Scientist: The target is a Fis family transcriptional regulator from Actinomycetes: MLSDREIAILEFERRWWLDTSAKNEHIRGEFGVDPVRYFQQLNRLIERPEALDFDPVLVRMLLRRRDEEL

The starting antibody Fv, numbered sequentially along its heavy (H:) and light (L:) chains, is: VH: QVQLVQSGAEVKKPGSSVKVSCKASGYNYSNFNFNWVRQAPGQGLEYLGIILHAYGLINYNEKFKGRVTITADKSTSTAYMELSSLRSEDTAVYYCARINTDETPGSKGKDVWGQGTMVTVSS VL: DVVMTQSPLSLPVTLGQPASISCRSSQSLLNDDGVQLLYWFQQRPGQSPRRLIYQASNRDSGVPDRFSGSGSGTDFTLKISRVEAEDVGVYYCMQVIETSLTFGQGTKLEIK

The predicted pose of the binder on its target:
Amino acid sequence: MLSDREIAILEFERRWWLDTSAKNEHIRGEFGVDPVRYFQQLNRLIERPEALDFDPVLVRMLLRRRDEEL
Amino acid sequence: QVQLVQSGAEVKKPGSSVKVSCKASGYNYSNFNFNWVRQAPGQGLEYLGIILHAYGLINYNEKFKGRVTITADKSTSTAYMELSSLRSEDTAVYYCARINTDETPGSKGKDVWGQGTMVTVSS
Amino acid sequence: DVVMTQSPLSLPVTLGQPASISCRSSQSLLNDDGVQLLYWFQQRPGQSPRRLIYQASNRDSGVPDRFSGSGSGTDFTLKISRVEAEDVGVYYCMQVIETSLTFGQGTKLEIK
């Protein structure tokens, strides 16, 4: 089961972010954490079956983007 | 199984720089975070920083900000830590490590440590 | 920075006897989801560190059941129910509540 924080992370990722600096600033404001911590949490979250069930299109896109950096 | 292999020991003069490499081998490098930790002789562990390879994000321990540069090369699966303006107190074993700090149930992420690189700073 | 304080720093133990190591943090390690973000590591002589316990009380796979972790908030304990010769080494607690990780000073466990 996803926590309120985990749902908030997925909902935050649904937004269209064009500027990495602006996204990182919003991460600090909305989640109160350093962007490194946020992305560690996101990286773990998108591997969970519960996240896939919540938003399969988003989660598959996030996994594709992460893995294409290779 | 994931392995981290570090570059060999170095002897450096004060004021110079050292660059330690850490080559990862194994499955799925896109999820691989590279932490750097050092240990002075007879002393405890001290955190230097992390690179999130997949996202190109870096965080440094504030104590070392301005002297430490952490980078990675995905084509060679290698992370680097460079420490500049070396002092005698920088003499230490430098470790690279994957430290899984976000523990979700069902995670397969055990920690993995390199063998360590001894850096000796002497005049 | 979150300051991590271990006691004792030196722990001589007779084989087969219990050992207990305390770790205190300068701030709570409890996150918003109720998880205690405290890890325990073992470093055997001449080796790299190895994680034993994650999230204060969970043993990693392959860690013997004689190791247990407990505690909450700012006070944590690692216990070894019956010390064996292979347990010699230095034990570290580490906080992960903040991105800049910090370790305790280490507790050197020795067989007396």

Colleague: All structures and effects on binding here are computed, so they are plausible estimates rather than measurements.

Scientist: Is binding lost with H:Ser30→Leu + H:Ala54→Lys, in CDR-H1 and CDR-H2?

Colleague: Yes, predicted binding declines, so the start remains our baseline. Both substitutions add bulk, and lysine adds positive charge. Neither design is placed reliably on the target, so contacts cannot explain the decline, and neither substitution can be singled out.

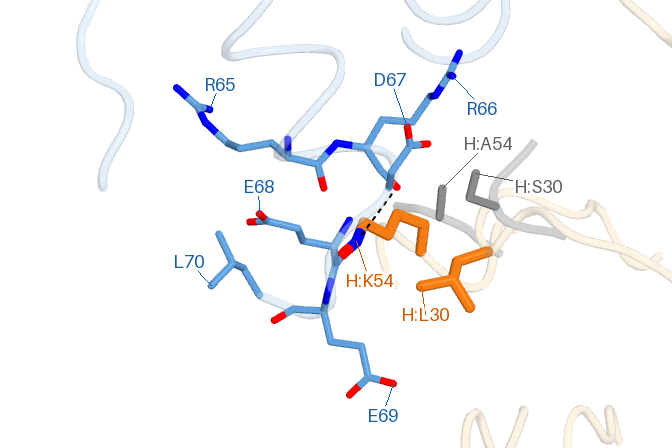
H:Ser30→Leu + H:Ala54→Lys beside target Arg65 through Leu70, with old side chains gray, new ones orange and target residues blue. These views use one predicted model apiece and draw its polar contacts as dashes; the text follows the consensus of the predictions, so the two can differ.

Scientist: Is H:Ser30→Ala deleterious to binding of the target?

Colleague: No, it is predicted to be neutral, and serine stays. The binding geometry remains uncertain, but the result suggests that the serine hydroxyl contributes little in this background.

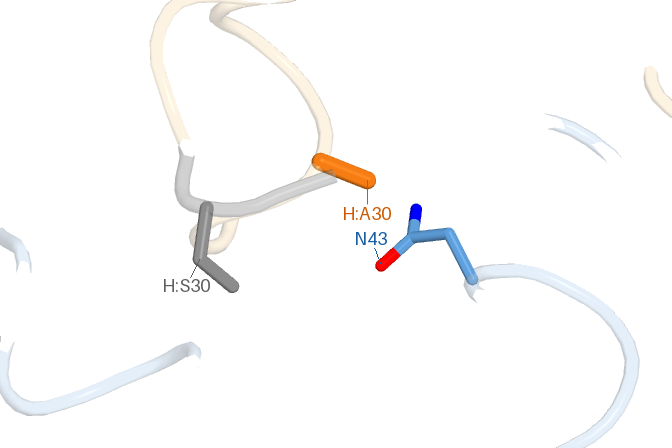
H:Ser30→Ala with target Asn43, the old binder laid onto the new pose.

Scientist: Is the H:Tyr55→Leu variant, in CDR-H2, a stronger binder than the baseline?

Colleague: No, it is predicted to be weaker, so tyrosine is kept. Leucine is hydrophobic but lacks the aromatic ring and the hydroxyl. Either could matter, though there is no dependable pose to tell us which.

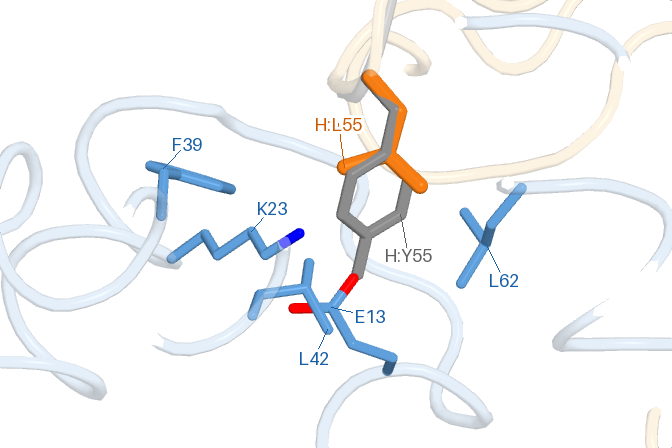
H:Tyr55→Leu with target residues including Phe39, Leu42 and Leu62, the old binder laid onto the new pose.

Scientist: Would L:Glu98→Tyr, in CDR-L3, help or hurt the interaction?

Colleague: Hurt, according to the prediction, and glutamate stays. Trading a negative charge for a neutral ring might be unfavorable against an arginine-rich target, but that is a guess, since neither version settles into a clear position.

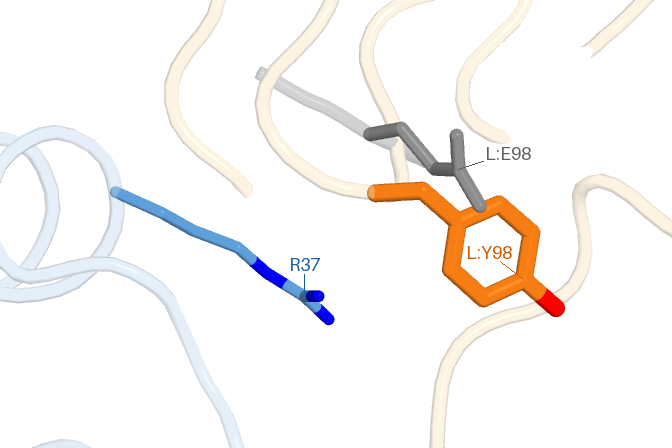
L:Glu98→Tyr with target Arg37.

Scientist: Assess whether H:Ile58→Thr, in CDR-H2, damages binding.

Colleague: It doesn't; predicted binding improves, and this becomes the baseline. The complex now has a credible pose, in which H:Thr58 only grazes target Val36. So light a touch hardly explains the gain. Perhaps the smaller, more polar side chain helps position its neighbors.

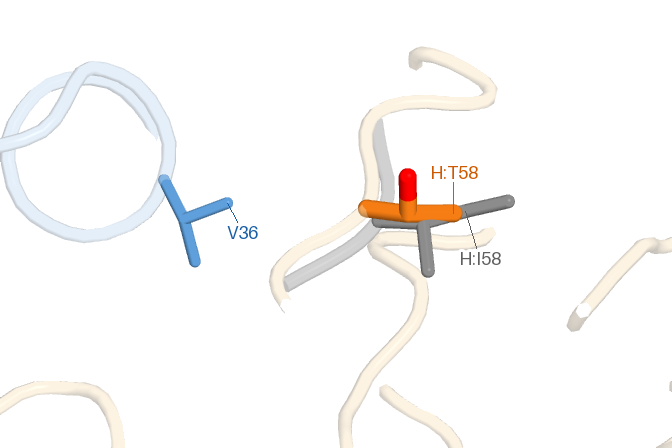
H:Ile58→Thr with target Val36.

Scientist: Is binding lost with H:Leu57→Phe, next door?

Colleague: Yes, predicted binding declines sharply, and the substitution is dropped. H:Leu57 rests against target Pro35, Val36 and Phe39, a hydrophobic patch. With phenylalanine, the pose becomes uncertain again. The ring is hydrophobic too, so its size or shape is the likelier problem.

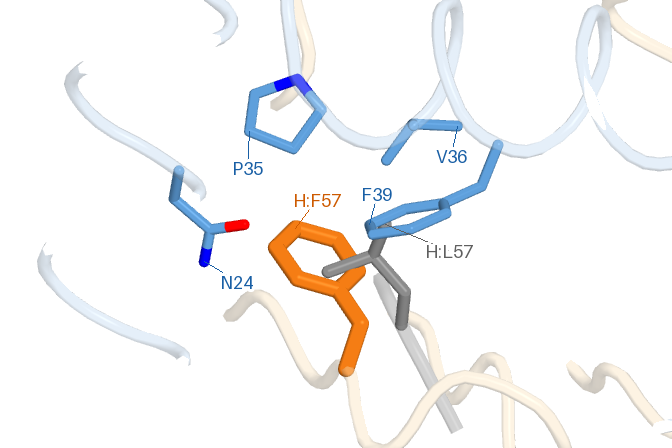
H:Leu57→Phe with target Asn24, Pro35, Val36 and Phe39.

Scientist: Is H:Glu103→Ala + L:Val96→Pro, in CDR-H3 and CDR-L3, deleterious?

Colleague: Yes, it is predicted to be severely deleterious, so the baseline stands. Beforehand, H:Glu103 forms a salt bridge with target Arg37, and the backbone of L:Val96 hydrogen-bonds to the same arginine. The variant has no trustworthy placement. Alanine removes the charge and proline may distort the backbone, but this step cannot separate their effects.

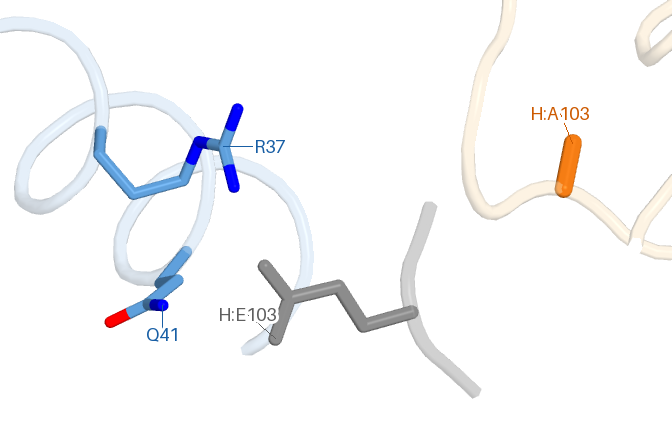
H:Glu103→Ala with target Arg37 and Gln41, the variant laid onto the earlier design's pose.

Scientist: Does H:Leu52→Tyr + L:Thr99→Leu, in CDR-H2 and CDR-L3, make a stronger binder than the baseline?

Colleague: No, a far weaker one in the prediction, and neither is kept. H:Leu52 nestles against target Val36, Phe39 and Gln40, while L:Thr99 also touches Val36. Enlarging both leaves no well-defined pose. Crowding around Val36 is plausible, with either or both responsible.

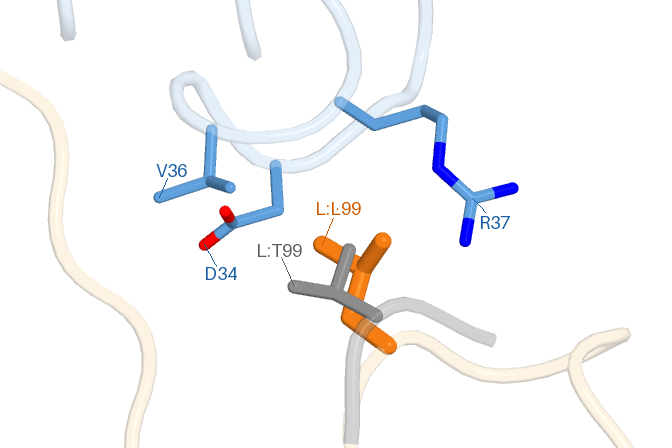
L:Thr99→Leu with target Asp34, Val36 and Arg37, the variant laid onto the earlier design's pose.

Scientist: Would H:Leu57→Val help or hurt?

Colleague: It is predicted to help, and joins the baseline. Valine keeps the packing against target Val36 and Phe39, though not Pro35 in this model. Elsewhere, H:Ser30 gains a hydrogen bond to the backbone of target Arg66, H:Asn31 meets target Asn43, and the H:Thr101 backbone bonds to target Arg37. Framework residue H:Lys74 loses touch with target Leu70. Given the phenylalanine result, a compact side chain here probably lets the surrounding loops seat better.

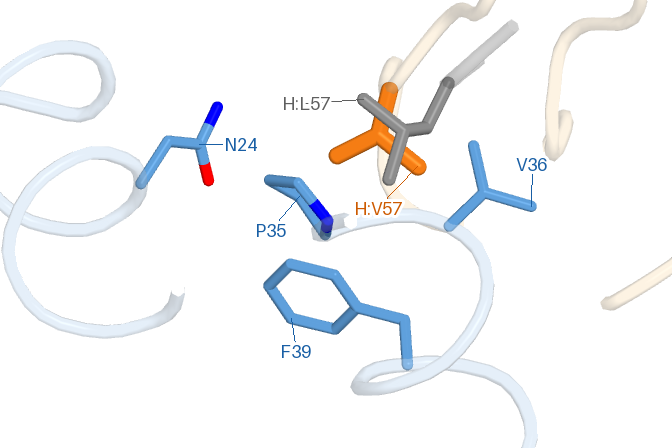
H:Leu57→Val with target Asn24, Pro35, Val36 and Phe39.

Scientist: Assess whether H:Asn59→Phe, in CDR-H2, damages binding.

Colleague: It doesn't; modelled binding is stable, and asparagine stays. A hydrogen bond to target Asp34 is exchanged for packing against Val36. H:Asn31 also leaves target Asn43, while target Arg37 loses its bond to the H:Thr101 backbone and its packing with H:Glu103. The new hydrophobic contact may roughly offset those losses.

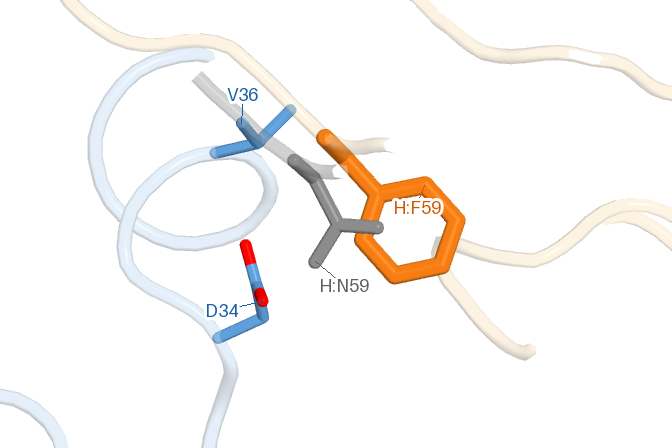
H:Asn59→Phe with target Asp34 and Val36.

Scientist: Is binding lost with H:Tyr55→His?

Colleague: Yes, computed binding declines, so tyrosine is retained. It lies against target Phe39, Asn43 and Arg66 and hydrogen-bonds to Asn43. Histidine keeps that bond but packs only against Phe39, and the H:Thr101 backbone bond to target Arg37 disappears. Since leucine also fares worse, the broad surface of tyrosine seems important, and a hydrogen bond alone appears insufficient.

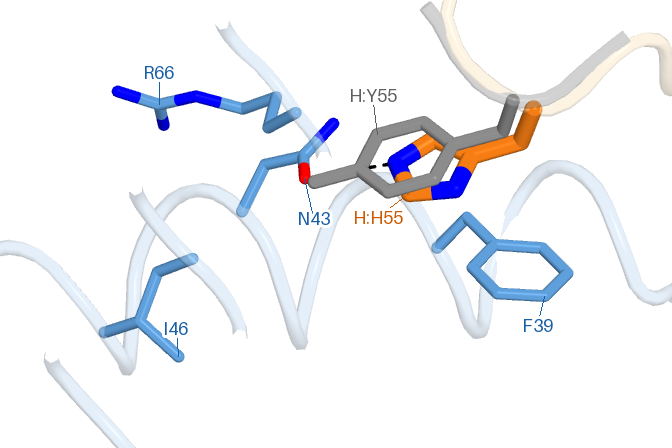
H:Tyr55→His with target Phe39, Asn43, Ile46 and Arg66.

Scientist: Is H:Ser30→Arg deleterious?

Colleague: No, it is neutral in the prediction, and the baseline is unchanged. Serine hydrogen-bonds to target Asp67 and the Arg66 backbone. Arginine keeps serine's packing against Asp67 and forms a salt bridge with it, but brings positive charge close to Arg66. H:Asn31 also loses its packing with target Asn43. Attraction and repulsion may cancel, and with alanine also neutral, the position looks fairly tolerant.

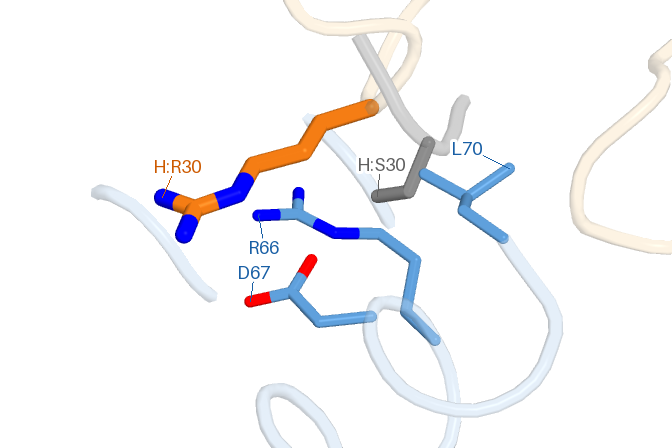
H:Ser30→Arg with target Arg66, Asp67 and Leu70.

Scientist: Is the H:His53→Leu + H:Thr104→Glu variant, in CDR-H2 and CDR-H3, a stronger binder than the baseline?

Colleague: Yes, it is predicted to be stronger, and both substitutions carry forward. Neither H:His53 nor H:Leu53 contacts the target consistently. H:Thr104 hydrogen-bonds to target Arg44, whereas the longer glutamate bonds to and rests against target Gln40.

Elsewhere, H:Asn59 gains packing with target Val36, H:Lys74 bonds to the target's Arg66 backbone, and H:Glu103 bonds to target Gln41. The H:Ser30 bond to Arg66, the H:Thr101 bond to Arg37 and the H:Asp102 packing against Arg44 are lost. An acidic side chain may suit this polar, arginine-flanked surface, but neither substitution can take the credit alone.

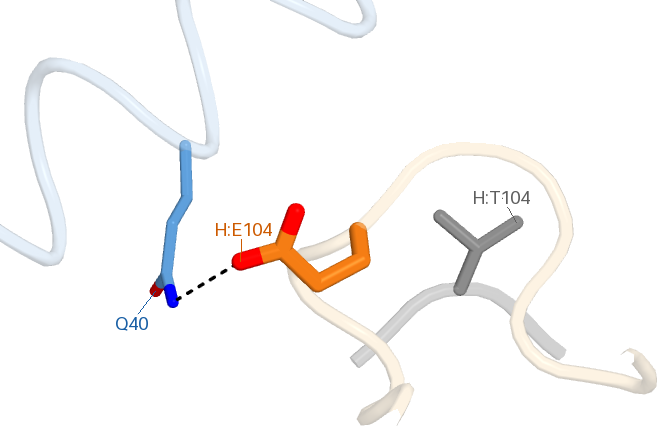
H:Thr104→Glu with target Gln40, the old binder laid onto the new pose.

Scientist: Would H:Tyr29→Leu, in CDR-H1, help or hurt?

Colleague: It is expected to help, and enters the baseline. Tyrosine has no lasting target contact, and leucine only brushes target Leu70. However, H:Asn31 and the H:Ser30 backbone gain hydrogen bonds to target Asn43, and H:Leu53 now meets Leu70, while H:Asn59 leaves target Val36. The benefit is probably indirect, through the way the loops settle.

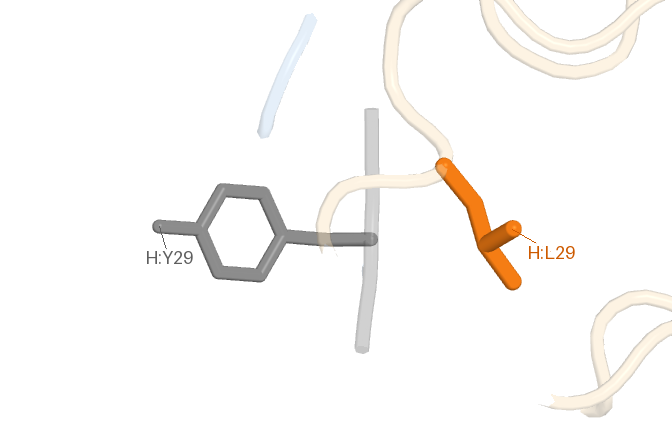
H:Tyr29→Leu, the old binder laid onto the new pose, with no target residue close enough to be drawn.

Scientist: Assess whether H:Glu103→Asp damages binding.

Colleague: It doesn't; predicted binding is stable, and glutamate stays. H:Glu103 forms salt bridges with target Arg37 and Arg44, lies against Arg37 and Gln40, and bonds to Arg44 through its backbone. The shorter aspartate holds no persistent contact. Meanwhile, target Asp34 gains a hydrogen bond from L:Thr99 and loses packing with H:Asn59. The contacts don't explain why so little changes, but the result suggests those salt bridges are dispensable here.

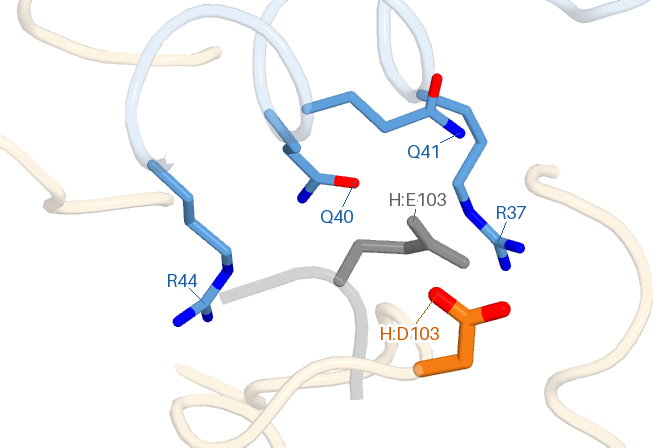
H:Glu103→Asp with target Arg37, Gln40, Gln41 and Arg44.

Scientist: Which design comes out best overall?

Colleague: The one carrying H:Tyr29→Leu + H:His53→Leu + H:Leu57→Val + H:Ile58→Thr + H:Thr104→Glu. It is predicted to bind far better than the start, with a confidently modelled interface. Its sequence is: VH: QVQLVQSGAEVKKPGSSVKVSCKASGYNLSNFNFNWVRQAPGQGLEYLGIILLAYGVTNYNEKFKGRVTITADKSTSTAYMELSSLRSEDTAVYYCARINTDEEPGSKGKDVWGQGTMVTVSS VL: DVVMTQSPLSLPVTLGQPASISCRSSQSLLNDDGVQLLYWFQQRPGQSPRRLIYQASNRDSGVPDRFSGSGSGTDFTLKISRVEAEDVGVYYCMQVIETSLTFGQGTKLEIK

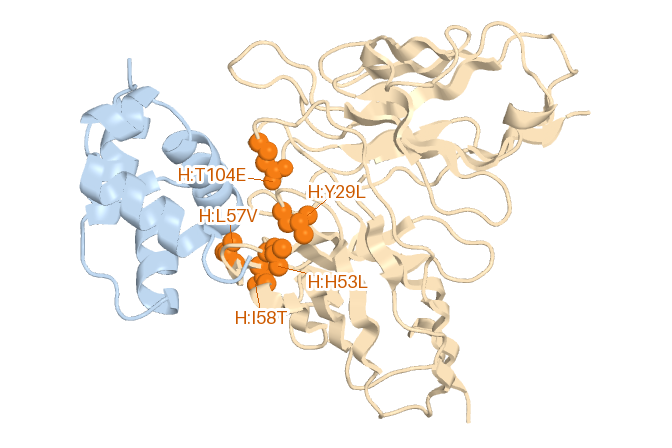
The whole final complex, with the target pale blue, the binder pale orange and side chains that differ from the start as orange spheres.

Scientist: What does this target want from a binder?

Colleague: The predictions favor a close hydrophobic fit around target Pro35, Val36 and Phe39, supplied by H:Ile50, H:Leu52 and a compact H:Val57. Beside them, H:Tyr55 offers a broad ring and a hydrogen bond to target Asn43, which H:Asn31 and the H:Ser30 backbone also engage. Threonine at H:58 and leucine at H:29 are favored despite little direct contact.

Around that core, the acidic stretch from H:Asp102 to H:Glu104 faces target Arg37, Gln40 and Arg44. L:Thr99 and the backbones of L:Val96 and L:Glu98 also hydrogen-bond to Arg37, while H:Leu53, H:Ala54 and H:Lys74 meet the target's C-terminal end. H:30, H:59 and H:103 tolerate some change, without predicted gain.

The predictions argue against phenylalanine at H:57, leucine or histidine at H:55, and tyrosine at L:98. They also disfavor H:Leu52→Tyr + L:Thr99→Leu, H:Glu103→Ala + L:Val96→Pro, and H:Ser30→Leu + H:Ala54→Lys, each judged only as a pair. Overall, they favor keeping the tyrosine at H:55, giving the target's arginines polar or acidic partners, and covering the hydrophobic patch without crowding it.